Designing a minibinder against FAM136A

The target is the protein FAM136A, with this sequence: MAEAQQSRMQEAIDSMVQGLERENIRKMQGNMFRCSADCCENDMASMQQVHHCIERCHAPLAQAQAVVTKELERFQDRLARCTMHCNDKAKDSLDSGSKEQQVKQQLESCVTKCVDDHVHLIPSMTKKMKETLAAIAQ

Its binding site is an extended, mostly helical surface on which hydrophobic patches lie among glutamines, histidines and acidic side chains.

The starting design is an 83-residue minibinder: SLSARAQAKLLLSMLKSVAPGLRGGDEEAEEELEEEIEELEEVAESDDEEEVEEAVEELRELYEKYSKIFGEYLAYKRWKKNQ

Co-folded model of the target and the binder:
Amino acid sequence: MAEAQQSRMQEAIDSMVQGLERENIRKMQGNMFRCSADCCENDMASMQQVHHCIERCHAPLAQAQAVVTKELERFQDRLARCTMHCNDKAKDSLDSGSKEQQVKQQLESCVTKCVDDHVHLIPSMTKKMKETLAAIAQ
Amino acid sequence: SLSARAQAKLLLSMLKSVAPGLRGGDEEAEEELEEEIEELEEVAESDDEEEVEEAVEELRELYEKYSKIFGEYLAYKRWKKNQ
């Protein structure tokens, strides 16, 4: 049950990341490599100037990776806080004398709702990331 | 963790597109990278979250290293062609 919720969330996030790679990251990576190949067009450039040119070509994709990392960490932190609240309520119930079986069922229901709520946030998080990545690519 | 596993999968996908690009230029680098990719794919599926987080850091370092190697290789090929 808890494993089923964890797997459901992981699968949803993996699917979203695969879409980001296919639709946005792959194109940015291709642009980075084409940009790098063009860095030798000025045959008067020093080897160090070519190296710096190539480094500039990598900046957009590095920014994109940072955006994805930041959004995934924010999402995970939000989910973690939701489930931590569930655990706190379960501990309070046990400390108040509630039966362990009843508390376990309440905890599982609470966590299931956290996962449901956060799965429903994935489309808007994805849209925001795609818009930011598109802006970086311009 | 959820974030770490997702990041590892993204980095693996990006690295897999770089490795074929090293063919013909640095076959030893290509083989070395492919071996590391296979190893880290297994670690990224690990139940040990600490191993997954360490794999993410290693994948980032590999991507930074090999994407620059490939970019410099492409710049060299363009330069040589223009001579």

Binder helix 1 runs from target Met9, Ile13 and Gln76 toward Gln29, while helix 3 continues across target Phe33 to Cys40 and Glu41. All structures here are predicted, and each binding outcome is computed from them rather than measured. Each step applies one or more substitutions to the running best, initially the starting design.

Step 1. L2I/R5K against the running best: the predicted advantage goes to the variant. Near the start of helix 1, binder Ile2 keeps leucine's packing on target Met9, Gln10 and Ile13 and its backbone hydrogen bond to Gln76, gives up Phe75, and adds a backbone hydrogen bond to Gln10. Binder Lys5 lies against target Gln10 as arginine did, and binder Ala6 loses target Leu72. Isoleucine may seat the helix end better, but either substitution could be responsible. Both are carried forward.

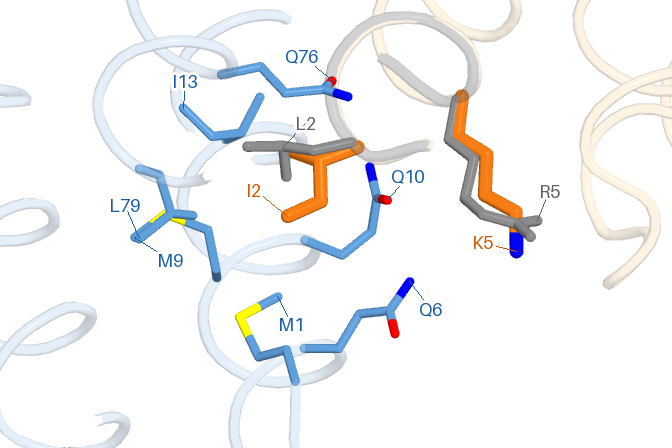
L2I/R5K is shown near target Met9, Gln10, Ile13 and Gln76, with old side chains gray, new ones orange and target residues blue. Here and below, any dashes link polar atoms that lie close in one sampled model; the description keeps to bonds found in a majority of the models.

Step 2. With M14F/A75Y/R78K, the binder is predicted to bind far less strongly. In the running best, binder Met14 nestles among target Ile25, Leu61 and Gln65, binder Ala75 sits against target Ala37 and Cys40, and binder Arg78 pairs with target Asp38 and Glu41. The variant cannot be placed reliably, so its contacts are unknown, though the aromatic rings may be too bulky.

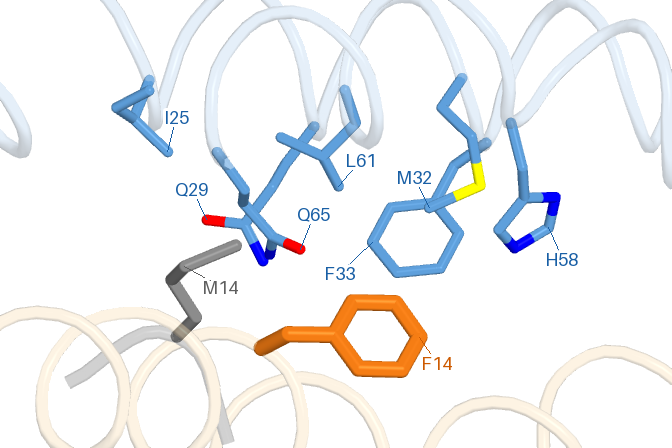
M14F is shown among target Ile25, Gln29, Leu61 and Gln65.

Step 3. R78K alone is predicted to be favorable for binding. On helix 3, binder Lys78 keeps arginine's packing on target Ala37 and its salt bridges to Asp38 and Glu41. Either positive side chain suits this acidic patch, and the contacts do not explain the gain. The result does point to M14F, A75Y or both as the trouble in step 2. Lys78 joins the running best.

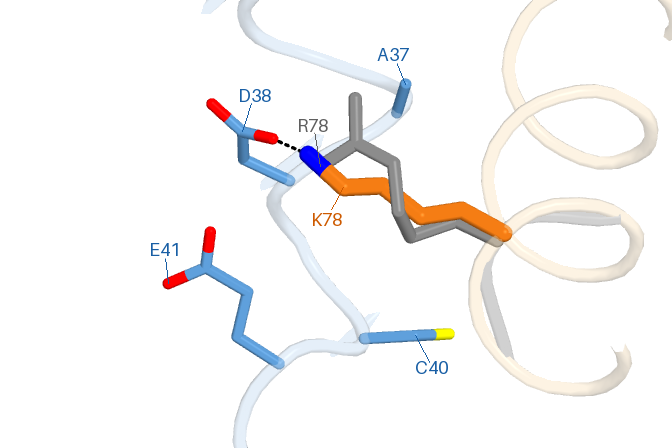
R78K is shown beside target Ala37, Asp38 and Glu41.

Step 4. Q7R/G71P gives a large loss in predicted affinity. Binder Arg7 trades glutamine's hydrogen bond to target Thr69 for a salt bridge to Glu73. Binder Pro71 presses on target Ser36, which glycine only grazed, and binder Val18 and Phe70 both lose target Phe33. Proline lacks the backbone NH that helices use for hydrogen bonding, so it may distort helix 3. New salt bridges, here and elsewhere, do not rescue the variant.

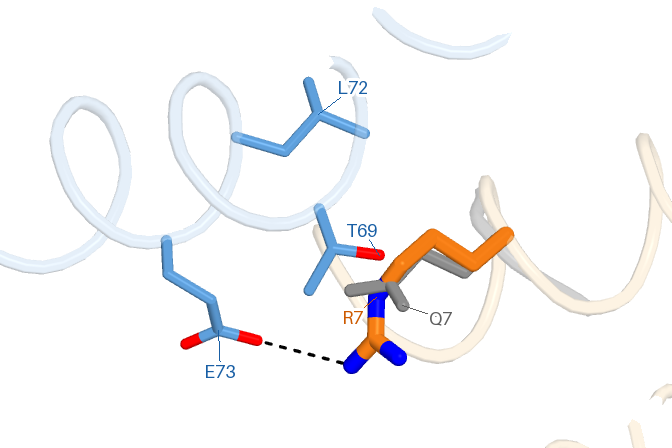
Q7R is shown near target Thr69, Leu72 and Glu73.

Step 5. I2K/Q83R against the running best: a large predicted advantage to the running best. Binder Ile2 had packed on target Gln6, Met9, Gln10 and Ile13, whereas the binder's terminal Gln83 had no lasting contact. No dependable complex emerges. A charge in the partly hydrophobic patch around position 2 seems the likelier cause, although it is not tested separately.

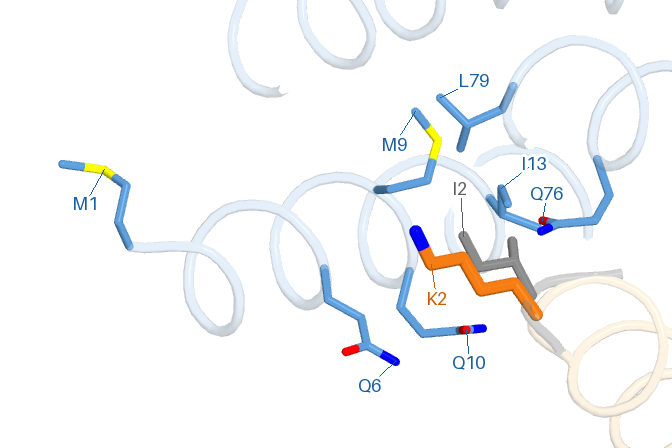
I2K is shown near target Gln6, Met9, Gln10 and Ile13.

Step 6. With Q7L, the binder is expected to bind about as strongly. Binder Leu7 gives up the hydrogen bond to target Thr69, still packs against it, and also reaches Leu72, while binder Ser3 gains a hydrogen bond to target Gln76. The gains may simply offset the loss. The running best keeps Gln7.

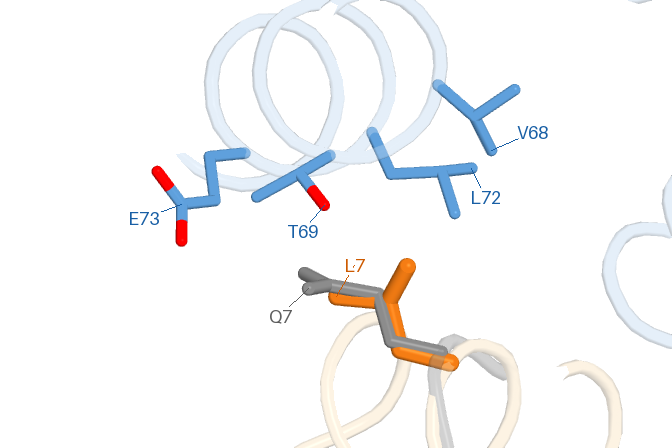
Q7L is shown beside target Val68, Thr69 and Leu72.

Step 7. S13N/K68M/A75G is predicted to be strongly unfavorable for binding. Binder Asn13 settles against target Glu21, which serine hardly reached, and binder position 68 moves from target His58 to Ile54. Binder Gly75 loses most of alanine's contact with target Ala37 and Cys40, and binder Ile2 lets go of target Gln10. Glycine removes a packing methyl group and tends to loosen helices, making it a plausible but unproven cause.

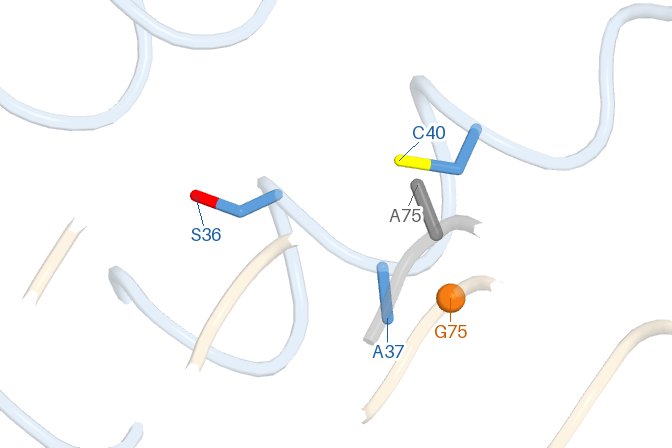
A75G is shown facing target Ser36, Ala37 and Cys40.

Step 8. Q7E/K9Q/L10A brings a steep loss in predicted affinity. On helix 1, binder Gln7 had hydrogen-bonded to target Thr69, binder Lys9 had formed a salt bridge with target Asp14, and binder Leu10 had covered target Val17 and Glu21. The variant's placement is uncertain. Each substitution could hurt: the first puts a negative charge near target Glu73, the second removes a complementary charge, and the third shrinks a hydrophobic side chain.

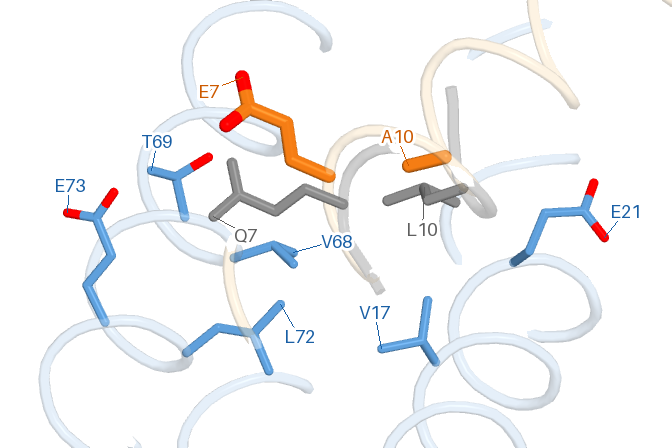
L10A and Q7E are laid onto the earlier design's pose, near target Val17, Glu21, Thr69 and Glu73.

Step 9. L11V/K68E against the running best: the prediction heavily favors the running best. Binder position 11 only brushes target Gln65 either way. Binder Lys68 had rested on target His58, but Glu68 scarcely reaches it, and binder Glu72 and Leu74 lose target Ile54 and Ala37, respectively. Repulsion from nearby target Glu55 could contribute, as could valine's weaker tendency to form helices.

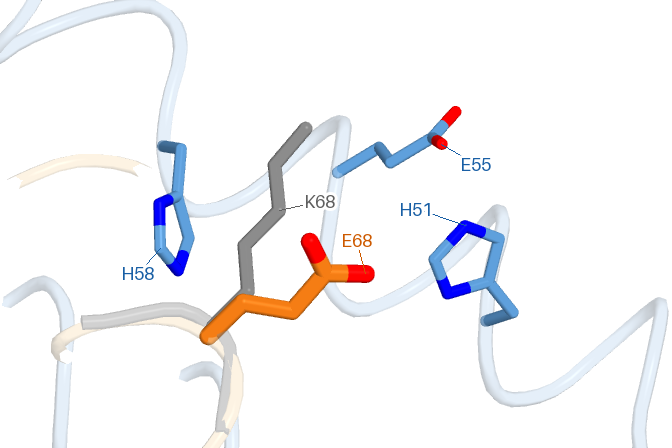
K68E is shown near target His51, Glu55 and His58.

Step 10. With I2L/E72P, the binder is predicted to bind much more weakly. Binder Leu2 regains target Phe75 and loses the backbone hydrogen bond to Gln10. Binder Pro72 touches target Cys40, abandoning glutamate's hydrogen bond to His51 and its packing on His51 and Ile54. Neighboring binder Leu74 and Ala75 also lose contacts, which suggests a disturbed helix 3, though the return to leucine may share the blame.

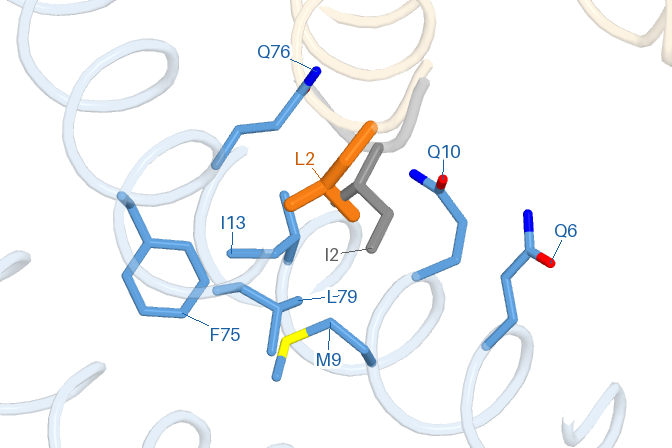
I2L is shown among target Met9, Gln10, Ile13, Phe75 and Gln76.

Step 11. L10I/W79M is computed to be very unfavorable for binding. Binder Ile10 keeps target Val17 but loses Glu21, and binder Met79 does not maintain tryptophan's contact with target Cys40. Binder Ser13 picks up target Glu21, while binder Ile2 and Lys5 both lose target Gln10. Packing appears to suffer at both ends of the interface, so neither substitution can be singled out.

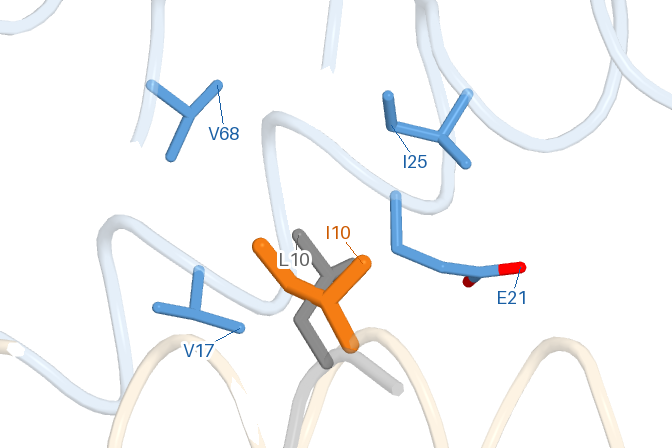
L10I is shown near target Val17, Glu21 and Ile25.

Step 12. G71Q/A75D/K78L produces a large loss in predicted affinity. Binder Gly71 and Ala75 had presented a low surface to the target helix bearing Ser36, Ala37 and Cys40, with binder Lys78 pairing with the acidic residues beside it. No trustworthy arrangement is found for the variant. Added bulk, a negative charge near an acidic patch and the removal of lysine's salt bridges are all possible causes.

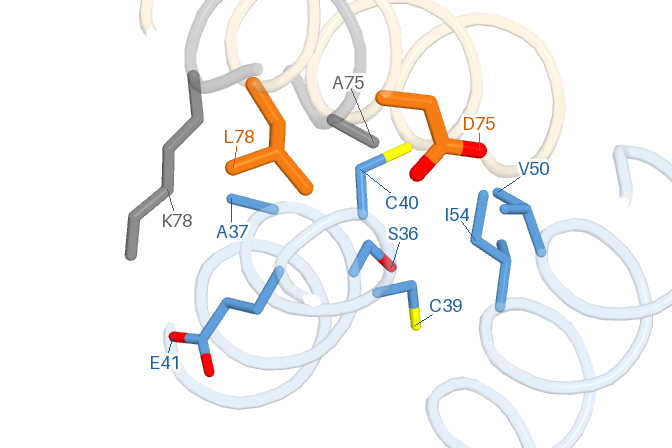
A75D and K78L are laid onto the earlier design's pose, near target Ser36, Ala37, Cys40 and Glu41.

Step 13. S17T against the running best: roughly a tie in predicted binding. On helix 1, binder Thr17 packs against target Gln29 where serine made a hydrogen bond, and binder Lys68 gains a salt bridge to target Glu55. Either small hydroxyl-bearing side chain seems acceptable. The running best keeps Ser17.

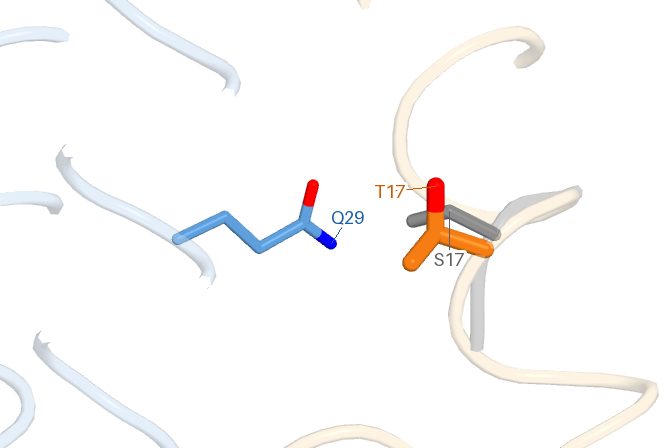
S17T is shown beside target Gln29.

Step 14. With S3A/Y63K, the binder is expected to bind far less strongly. Binder Ser3 had lain against target Leu72 and Gln76, while binder Tyr63 had hydrogen-bonded to target Gln29 and packed on Gln29 and Leu61. The new contacts cannot be read reliably. Lysine is probably a poor replacement for tyrosine's ring and hydroxyl, but S3A may also matter.

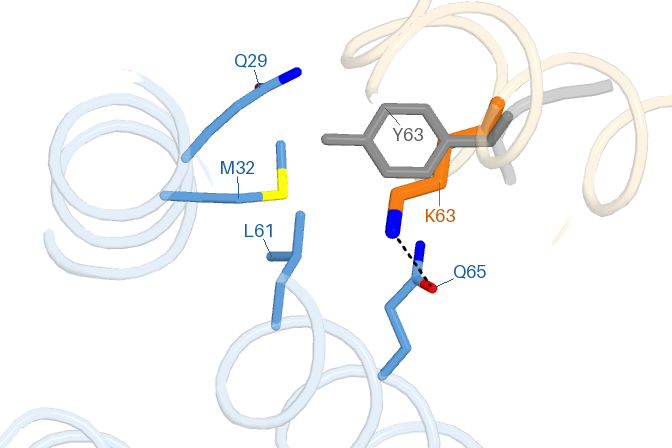
Y63K is shown among target Gln29, Met32, Leu61 and Gln65.

Step 15. G71I is predicted to be strongly unfavorable for binding. Binder Ile71 packs on target Ser36 and Ile54, which glycine only skimmed, yet binder Lys68, Glu72 and Lys78 lose their packing on target His58, Ile54 and Ala37, respectively. A side chain here probably props helix 3 away from the target, which also fits the proline and glutamine variants. A residue with little contact can matter because it leaves room.

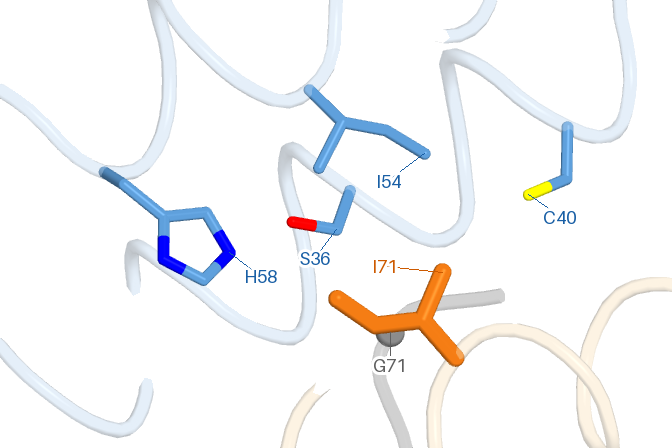
G71I is shown near target Ser36, Cys40, Ile54 and His58.

Step 16. I2L/E72G/L74A leads to a large loss in predicted affinity. Besides replacing binder Ile2 at target Met9, Gln10 and Ile13, it removes the Glu72 side chain that met target His51 and Ile54, and shortens binder Leu74, which spanned target Phe33 and Ala37. The modelled complex is too uncertain to interpret, but lost packing and a more flexible helix 3 are reasonable suspects.

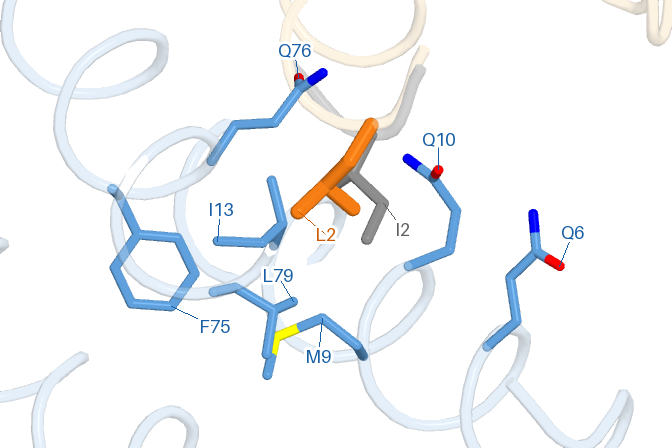
I2L is shown near target Met9, Gln10, Ile13 and Gln76.

Step 17. Q7L/S17T/F70L against the running best: the predicted advantage goes to the variant. Binder Leu7 packs on target Thr69 and Leu72, and binder Thr17 on target Gln29, each giving up a hydrogen bond. Binder Leu70 meets target Phe33 as phenylalanine did. Q7L and S17T were each about neutral alone, so the gain may come from F70L or from the combination; the contacts do not settle which. All three are kept.

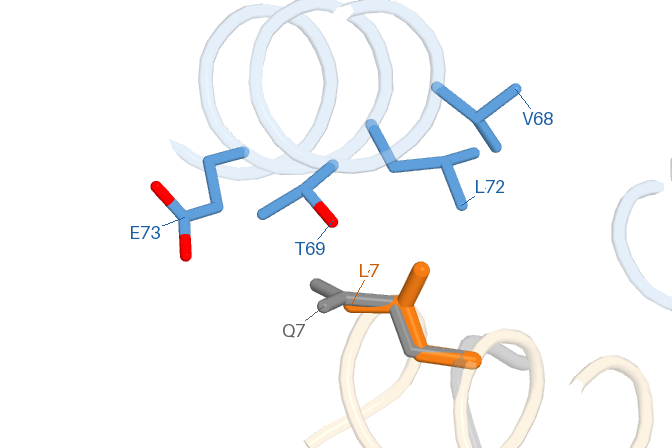
Q7L is shown near target Thr69, Leu72 and Glu73.

The overall best design carries L2I/R5K/Q7L/S17T/F70L/R78K. Its interface is modelled with confidence, and it is predicted to bind far better than the start.

Its sequence is: SISAKALAKLLLSMLKTVAPGLRGGDEEAEEELEEEIEELEEVAESDDEEEVEEAVEELRELYEKYSKILGEYLAYKKWKKNQ

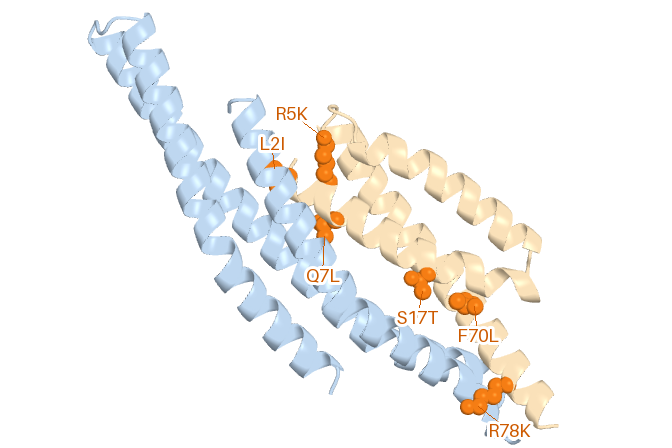
The final complex is shown with the target pale blue, the binder pale orange and side chains that differ from the start as orange spheres.

On binder helix 1, the predictions favor hydrophobic side chains along the target: Ile2 at target Met9 and Ile13, Leu10 at target Val17, and Met14 between target Ile25 and Leu61, with binder Lys9 pairing with target Asp14. Binder position 7 accepts glutamine or leucine, and position 17 serine or threonine.

On helix 3, they favor binder Tyr63 at target Gln29, leucines at 70 and 74 around target Phe33, binder Glu72 at target His51, and binder Trp79 at target Cys40. Binder Gly71 and Ala75 appear to allow a close approach, and lysine is preferred to arginine at 78, beside target Asp38 and Glu41.

The predictions argue against bulk at binder positions 71 and 75, proline or added glycine in helix 3, charge at position 2, acidic residues facing the target's acidic patches, and trimming the packing leucines. Of these preferences, those for Gly71 and Lys78 rest on single substitutions; the others are inferred from combined ones and are less certain.